# A nanobody against an *Uruburuella* N-acetyltransferase, change by change

The target was an N-acetyltransferase from *Uruburuella*, possibly a single domain of the protein. The nanobody's site centred on a helix, flanked by a loop, the edge of a β-sheet and the target's C-terminal end.

Target sequence: MRNIQHQPEQHRFALMKDDEEIGYIEYRQNNGGWEITETRIMPDFRGQSLARLLVDHVISEADRQGLAISASCDYAEEVLARSGRG

Starting nanobody: QVQLQESGGGLVQPGGSLRLSCAASGRTLSDDDVSWFRQAPGKEREFVATAHAYLDYTFYADSVQGRFTVSRDNAKNTVYLQMNSLKPEDTAVYYCAIEEDTGYVPGNYYWGQGTQVTVSS

Predicted starting complex, target first:
């Protein structure tokens, strides 16, 4: 089973395949929201559009909580710009 | 060679609904993320929504959240954009697109031809 687990005490979202973590986003918490600092998909799982899925999920979760979203990692910054958020 | 074809556009009154279709040839969409964009006259093309293949996850621009729904029918190799509560500001040419996954940088899009949506009295 694949899912995305939010680990709020670690400021992190983990993409899971069964019990294996195959990717993650790390963020920094600040006044007013989250800043994505790293987006990573493990090499064996690249080519499946999973990095974009992770970023989209984090954006949606921030919106649901009324939090601002920004990014300092190159990948997430570009995704935010393409989505009109950057 | 991938070819994407949008359909379902037209003229509709404010508050009305339309469903757009994105059909693909030369590629099976079941493993692809399919995004919708729109471009109004004199404006830049803007993101509307994505139907992710993984987990059937969907993502929407703020301006359409709650009004638009993306879905897919893998048996027909087609993705849909259901547009409800349409407003004049939704008037645009709507495009579907597939993004190449590069792993580290968002890739280029493969674009469809576009379908016109006009919301007017």
């Amino acid at each position: 089973m694949r899912n995305i687990q939010h680990q709020p005490e670690q400021h992190r979202f983990a993409l899971m395949k069964d019990d294996e973590e195959i990717g993650y986003i790390e963020y920094r918490q600040n006044n007013g929201g989250w800043e994505i600092t790293e987006t990573r998909i493990m090499p064996d799982f690249r080519g499946q559009s999973l990095a974009r899925l992770l970023v989209d999920h984090v954006i949606s979760e921030a919106d649901r909580q009324g939090l601002a979203i920004s990014a300092s990692c190159d990948y997430a910054e570009e995704v935010l710009a393409r989505s009109g958020r950057g | 060679q991938v070819q994407l074809q949008e359909s379902g556009g037209g003229l509709v009154q404010p508050g009305g609904s339309l469903r757009l279709s994105c059909a693909a040839s030369g590629r099976t969409l079941s493993d692809d993320d399919v995004s919708w964009f729109r471009q109004a006259p004199g404006k830049e093309r803007e993101f509307v929504a994505t139907a992710h293949a993984y987990l059937d996850y969907t993502f929407y621009a703020d301006s359409v959240q709650g009004r638009f729904t993306v879905s897919r029918d893998n048996a027909k190799n087609t993705v849909y954009l259901q547009m409800n509560s349409l407003k004049p500001e939704d008037t645009a040419v709507y495009y579907c697109a597939i993004e190449e996954d590069t792993g580290y940088v968002p890739g280029n899009y493969y674009w469809g031809q576009g379908t016109q949506v006009t919301v007017s009295s």

Numbering is sequential along each chain, with no antibody scheme applied. All structures and binding effects were computed, not measured.

At the start, the nanobody's CDR2 lay across the target's helix at R52, L53 and D56 and reached the sheet near R2 and L15. CDR3 met the target's R46–S49 loop and R82. Each mutant was built on, and compared with, the best design so far, called the template.

## E99→N

E99, in CDR3, formed salt bridges with the target's R52 and R82. With asparagine there, the mutant underperformed badly in silico and could not be placed reliably on the target. A neutral amide cannot balance an arginine's charge, which probably explained the loss.

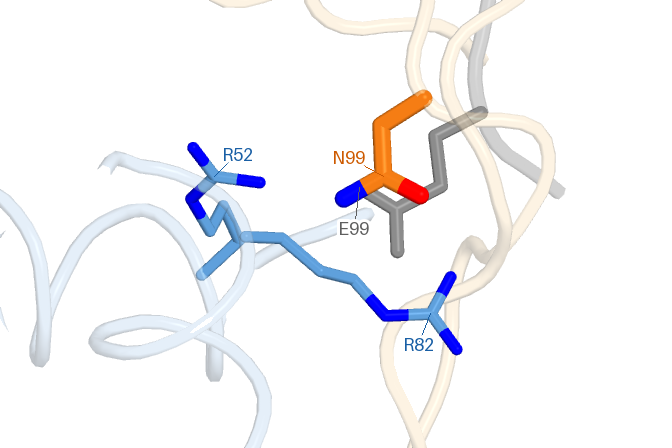
E99→N beside target R52 and R82, with the old side chain gray, the new one orange and target residues blue. Only one of the repeated predictions is pictured each time, with dashes for its possible hydrogen bonds; a bond that most other predictions lack is treated as absent in the text.

## H52→Y/G103→R

H52, in CDR2, rested against target R52 and L53 and hydrogen-bonded to D56; G103, in CDR3, had no lasting contact. This mutant was predicted to bind much more tightly and became the template.

Y52 hydrogen-bonded to both R52 and D56 of the target, while R103 only grazed R46 and G47. Elsewhere, the binder's F47 and F59 gained packing on target R82 and S83, although E99 lost its bridge to R82. The tyrosine looked the likelier contributor, since its hydroxyl can both donate and accept hydrogen bonds, but the changes were not separated.

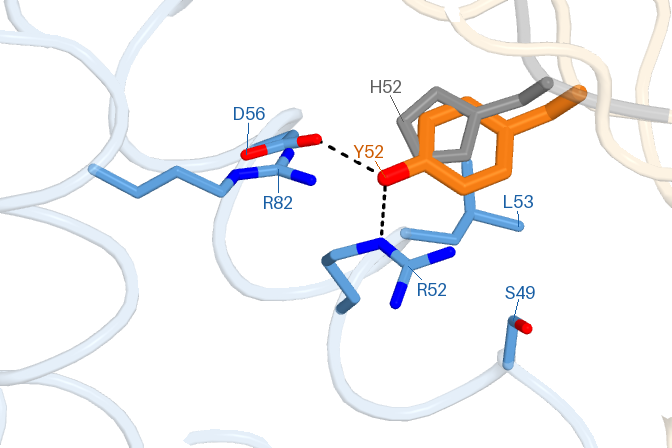
H52→Y with target S49, R52, L53, D56 and R82.

## Y54→Q/Y57→S

Y54 lay among target R2, L15, I22, L50 and L53, with hydrogen bonds to R2 and the M16 backbone. Y57 covered target L53, D56 and H57 and hydrogen-bonded to S60 and the D56 backbone. Weaker binding was predicted for the pair of changes.

Q54 merely brushed R2, L50 and L53, and S57 kept only L53. Exchanging two rings for smaller polar groups probably left hydrophobic surface uncovered.

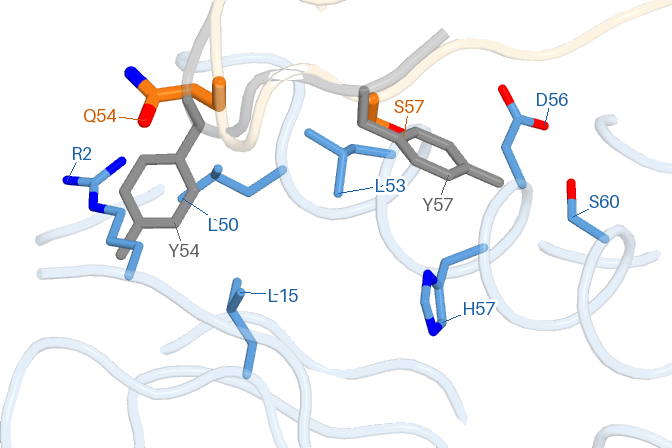
Y54→Q/Y57→S with target R2, L15, L50, L53, D56, H57 and S60.

## Y52→F/Y54→F

Both tyrosines lost their hydroxyls here. Y52 had been hydrogen-bonding to target R52 and D56, and Y54 to the backbone of M16. The mutant underperformed heavily in silico, with no dependable binding mode. At least one hydroxyl seemed to matter, though this pair could not show which.

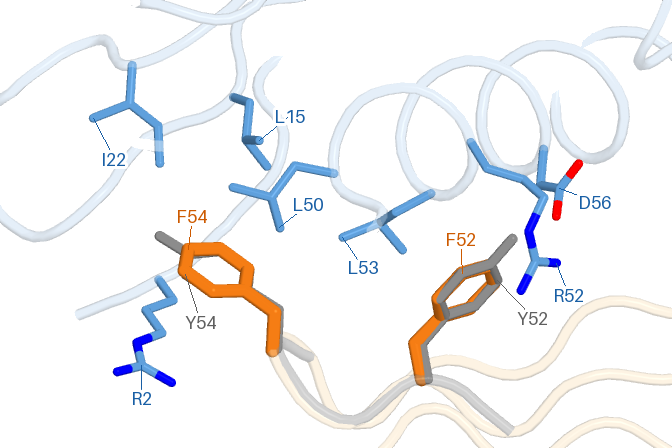
Y52→F/Y54→F with target R2, L15, I22, L50, R52, L53 and D56.

## D33→R/T50→V/Y52→L/Y54→N

D33, in CDR1, hydrogen-bonded to target S49, and T50 lightly touched R82; Y52 and Y54 held the helix and the neighbouring hydrophobic patch. Predicted binding was far weaker, and the model found no convincing complex. Losing both rings was a plausible cause, as was adding positive charge near an arginine-rich surface.

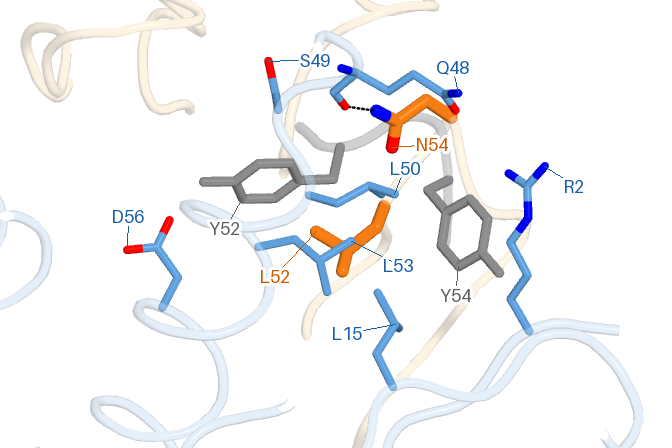
Y52→L and Y54→N with target R2, L15, Q48, S49, L50, L53 and D56.

## Y57→L

Y57 lay along target L53, D56 and H57, hydrogen-bonding to S60 and the D56 backbone. Leucine caused a large drop in predicted binding and left the nanobody's position uncertain. It could not make those hydrogen bonds, but the earlier mutant with S57 had also lost them and still docked. The contacts therefore did not explain the size of the drop.

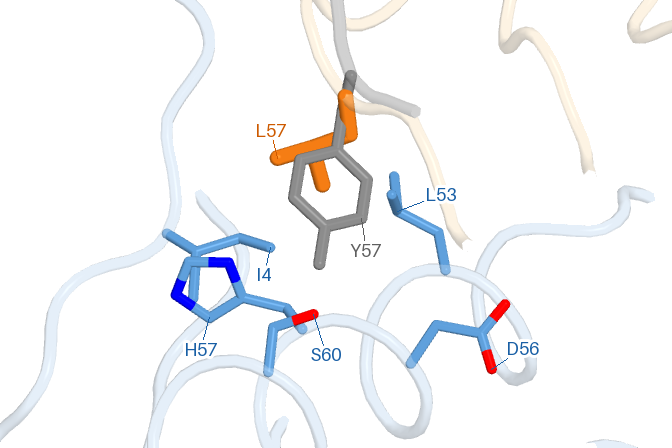
Y57→L, overlaid on the template's pose, with target I4, L53, D56, H57 and S60.

## D33→S/Y52→F/E99→D/T102→S

D33 and E99 both hydrogen-bonded to target S49, and E99 also paired with R52. Y52 linked target R52 and D56, while T102 skimmed G47. In silico the mutant underperformed the template by a wide margin and gave no trustworthy pose. Y52→F had now appeared in two such mutants, casting suspicion on the missing hydroxyl without isolating it.

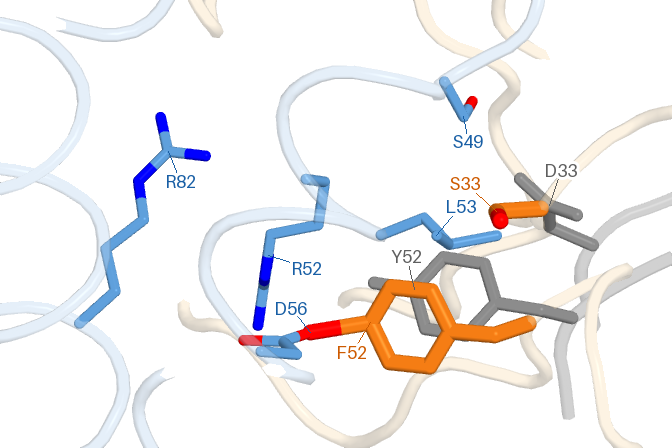
D33→S and Y52→F with target S49, R52, L53, D56 and R82.

## Y54→E

The ring of Y54 sat between target R2 and the hydrophobic L15, I22, L50 and L53. With glutamate in its place, the mutant was predicted to bind more weakly.

E54 formed a salt bridge with R2 but lost all the hydrophobic partners, and the binder's L55 and Y57 came away from target L53. One ion pair apparently could not repay that much lost packing.

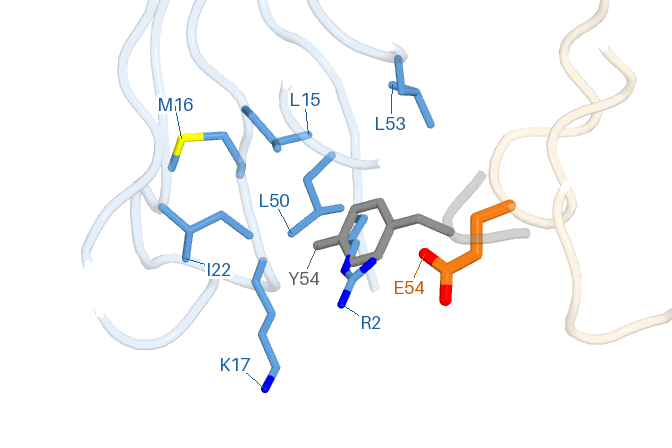
Y54→E with target R2, L15, M16, K17, I22, L50 and L53.

## Y52→N/Y54→I/L55→H/D101→V

Y52 gripped the target's helix and Y54 the hydrophobic patch. L55 leaned on target R2, N3, I4 and L53, and D101 just reached G47 and Q48. The mutant underperformed severely in silico, and no credible complex emerged. Reshaping three CDR2 contacts at once was probably too disruptive, but no single change could be blamed.

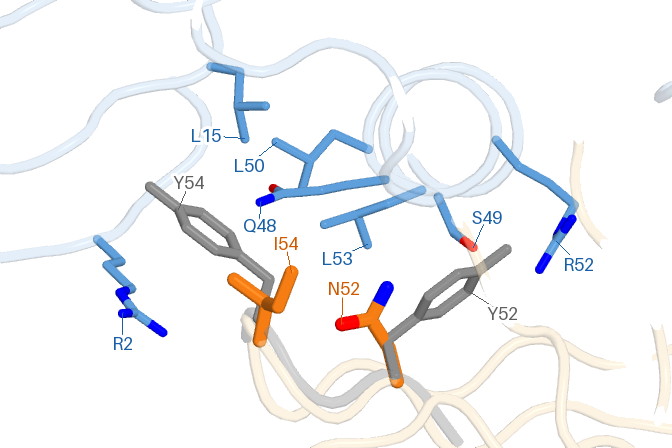
Y52→N and Y54→I, overlaid on the template's pose, with target R2, L15, Q48, S49, L50, R52 and L53.

## Y54→F

This change removed only the hydroxyl of Y54, which had reached the target's M16 backbone from within the hydrophobic patch. The mutant outperformed the template in silico and replaced it.

F54 retained the ring's packing and its own backbone hydrogen bond to R2, and added contact with target K17. The patch seemed to favor a purely nonpolar ring, perhaps because burying a hydroxyl cost more than its hydrogen bond returned. In hindsight, this pointed to Y52→F as the damaging half of Y52→F/Y54→F.

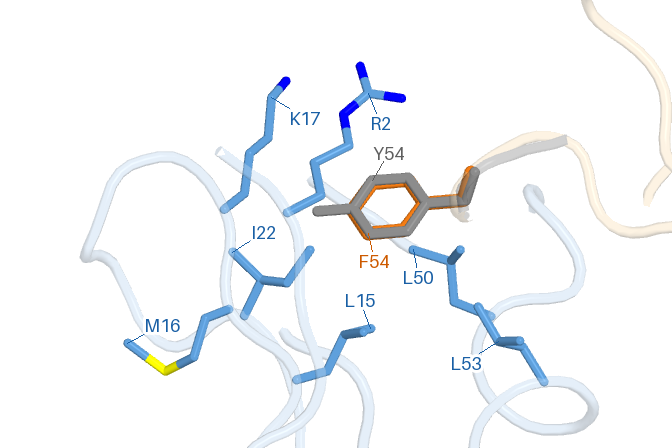
Y54→F with target R2, L15, M16, K17, I22, L50 and L53.

## T58→E/T102→D

T58 had no persistent target contact, and T102 only grazed target S49. Predicted binding was essentially unchanged, so the template stayed. Neither new carboxylate found a steady partner, which probably left the added charge with little to do.

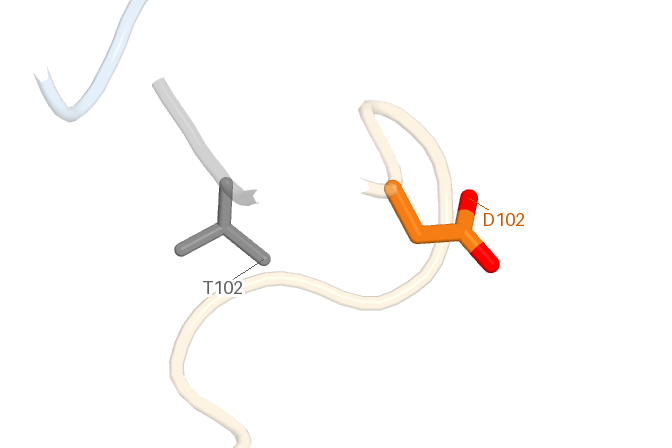
T102→D, with the template overlaid on the mutant's pose and no target residue near enough to draw.

## Y52→H/F54→L

Y52 hydrogen-bonded to target R52 and D56, and F54 touched R2, L15, K17, I22, L50 and L53. The mutant was predicted to bind much more weakly.

H52 kept the hydrogen bond to target D56 but not the one to R52, and L54 reached only R2 and L53. New polar contacts from the binder's T50 and E99 did not compensate. Both replacements were probably too short, although their shares of the loss were unknown.

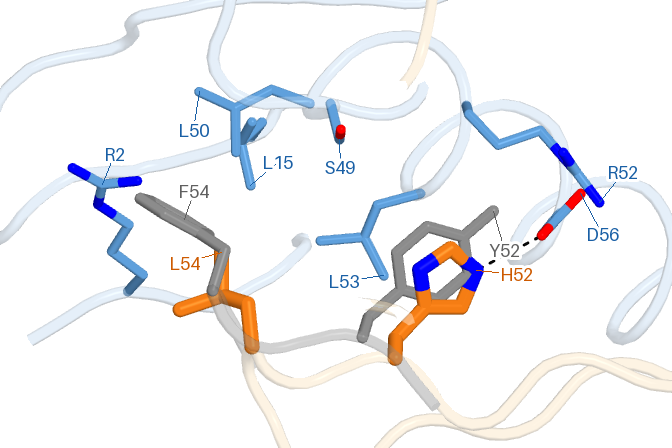
Y52→H/F54→L with target R2, L15, S49, L50, R52, L53 and D56.

## F54→G/T102→S/R103→S/Y104→D

F54 filled the hydrophobic patch. In CDR3, R103 lay against target R46 despite their like charges, while T102 brushed S49 and Y104 brushed T39, R46 and Y75. A large loss of predicted binding followed.

None of the four new residues held a steady contact, and the binder's L55 lost target I4. Emptying the patch was the likeliest cause, in keeping with the other mutants lacking a ring at 54.

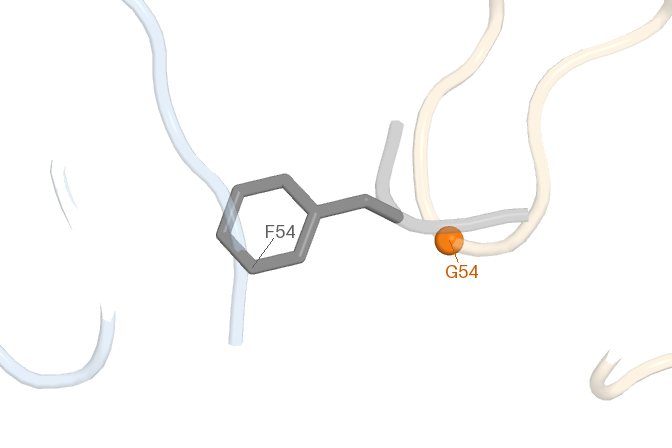
F54→G, with the template overlaid on the mutant's pose and no target residue near enough to draw.

## F59→L/Y104→D

F59 spanned target D56, I59, S83 and R85, whereas Y104 had only glancing contacts with T39, R46 and Y75. The mutant performed about as well as the template in silico and was not kept.

The nanobody shifted, leaving L59 in light contact with target D56 and S60, and D104 with Y75. Binder Y52 lost its hydrogen bond to target R52, but CDR3 gained contacts with G47, R52 and Y75, which may have offset the losses.

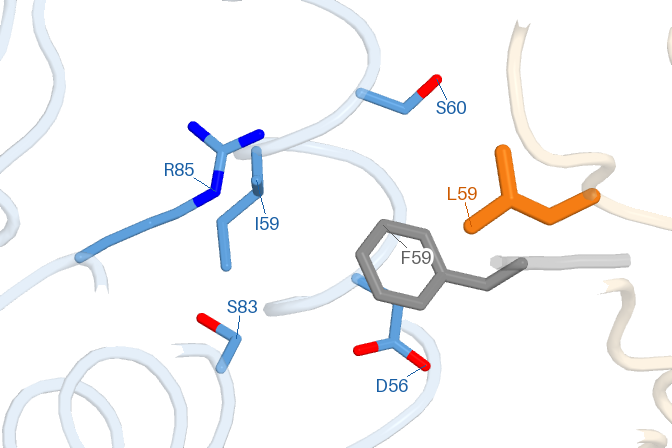
F59→L with target D56, I59, S60, S83 and R85.

## E99→D

E99 hydrogen-bonded to target S49 and formed a salt bridge with R52. Shortening it made no appreciable difference to predicted binding, and the template was retained. D99 gave up S49 but paired with both R52 and R82. Set beside E99→N, this suggested that charge mattered more than length.

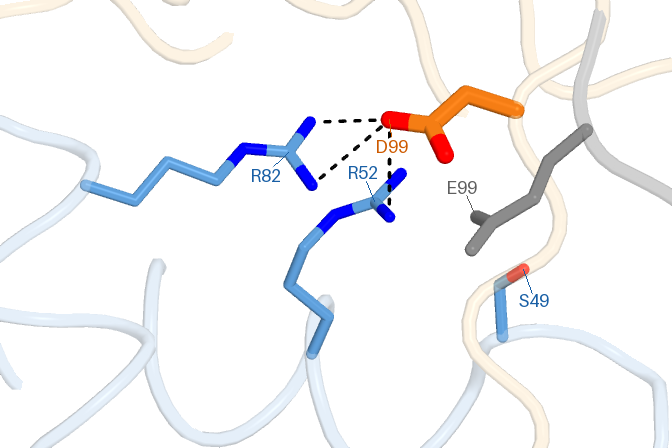
E99→D with target S49, R52 and R82.

## D33→N/Y57→R/E99→D/T102→D

D33 skimmed target Q48, S49 and R52, and T102 skimmed S49. Y57 lay along the target's helix from L53 to S60, and E99 held S49 and R52. This mutant strongly outperformed the template in silico and took its place.

N33 hydrogen-bonded to target S49, and D99 kept the bridge to R52. D102 now hydrogen-bonded to the backbone of G47, Q48 and S49, while the unchanged D101 engaged S49 and R52. R57 touched only target L53, so the tyrosine's hydrogen bonds were dispensable in this setting.

A closer fit of CDR3 to the target's loop was a plausible source of the gain. However, D99 and D102 had each appeared in a neutral mutant, so no one change could take the credit.

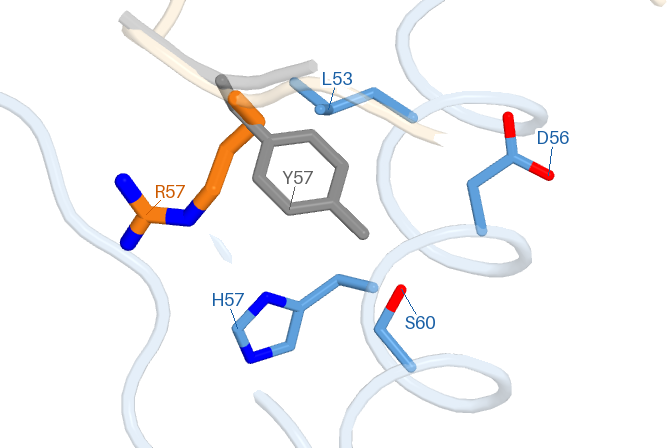
Y57→R with target L53, D56, H57 and S60.

## T50→Q/F59→R

T50 lightly touched target R52 and R82, and F59 rested on D56, I59, S83 and R85. The mutant was predicted to bind far more weakly and had no well-defined pose. Arginine near target R85 may have been repelled, or glutamine may have crowded the interface.

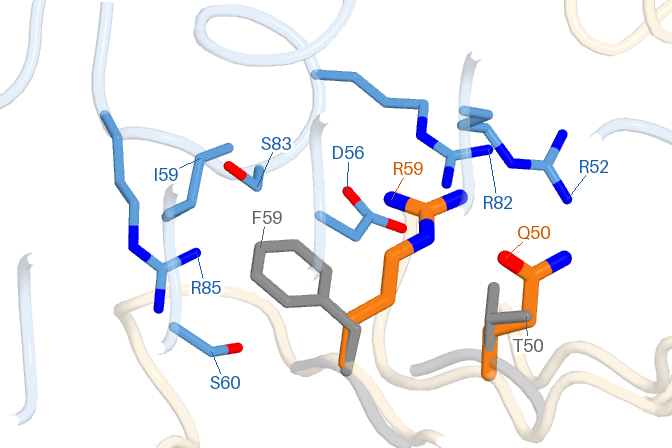
T50→Q/F59→R, overlaid on the template's pose, with target R52, D56, I59, S60, R82, S83 and R85.

## The final design and what the target wants

The best design carried D33→N/H52→Y/Y54→F/Y57→R/E99→D/T102→D/G103→R. It was predicted to bind much more tightly than the starting nanobody, with a confidently modelled interface.

Final nanobody: QVQLQESGGGLVQPGGSLRLSCAASGRTLSDDNVSWFRQAPGKEREFVATAYAFLDRTFYADSVQGRFTVSRDNAKNTVYLQMNSLKPEDTAVYYCAIDEDDRYVPGNYYWGQGTQVTVSS

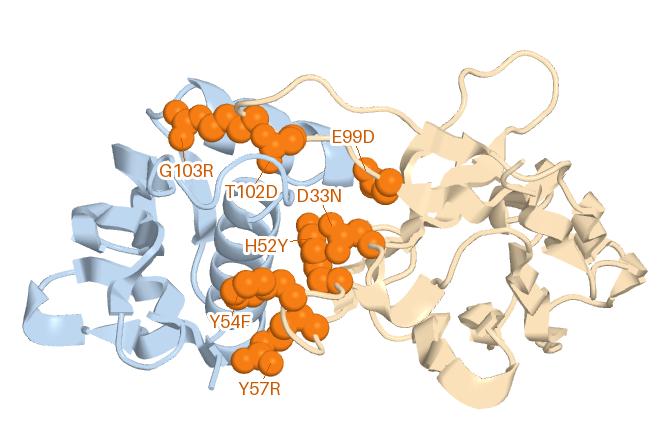
The final complex, with the target pale blue, the nanobody pale orange and the changed side chains as orange spheres.

The predictions favored two different aromatic residues in CDR2. Binder position 52 did best with tyrosine, hydrogen-bonding to target R52 and D56. Position 54 did best with phenylalanine against target L15, I22, L50 and L53, with the binder's L55 packing alongside.

In CDR3 they favored an acid of either length at 99, facing target R52. The best design also set D101 and D102 against R52 and the G47–S49 loop, although the benefit of D102 appeared to depend on its context. Binder position 59 accepted phenylalanine or, with a shifted pose, leucine. Position 57 accommodated tyrosine or, alongside other changes, arginine.

The changes to avoid, by these predictions, were neutralizing 99, removing the hydroxyl at 52, putting a small or polar side chain in place of the ring at 54, using leucine at 57, and combining glutamine at 50 with arginine at 59.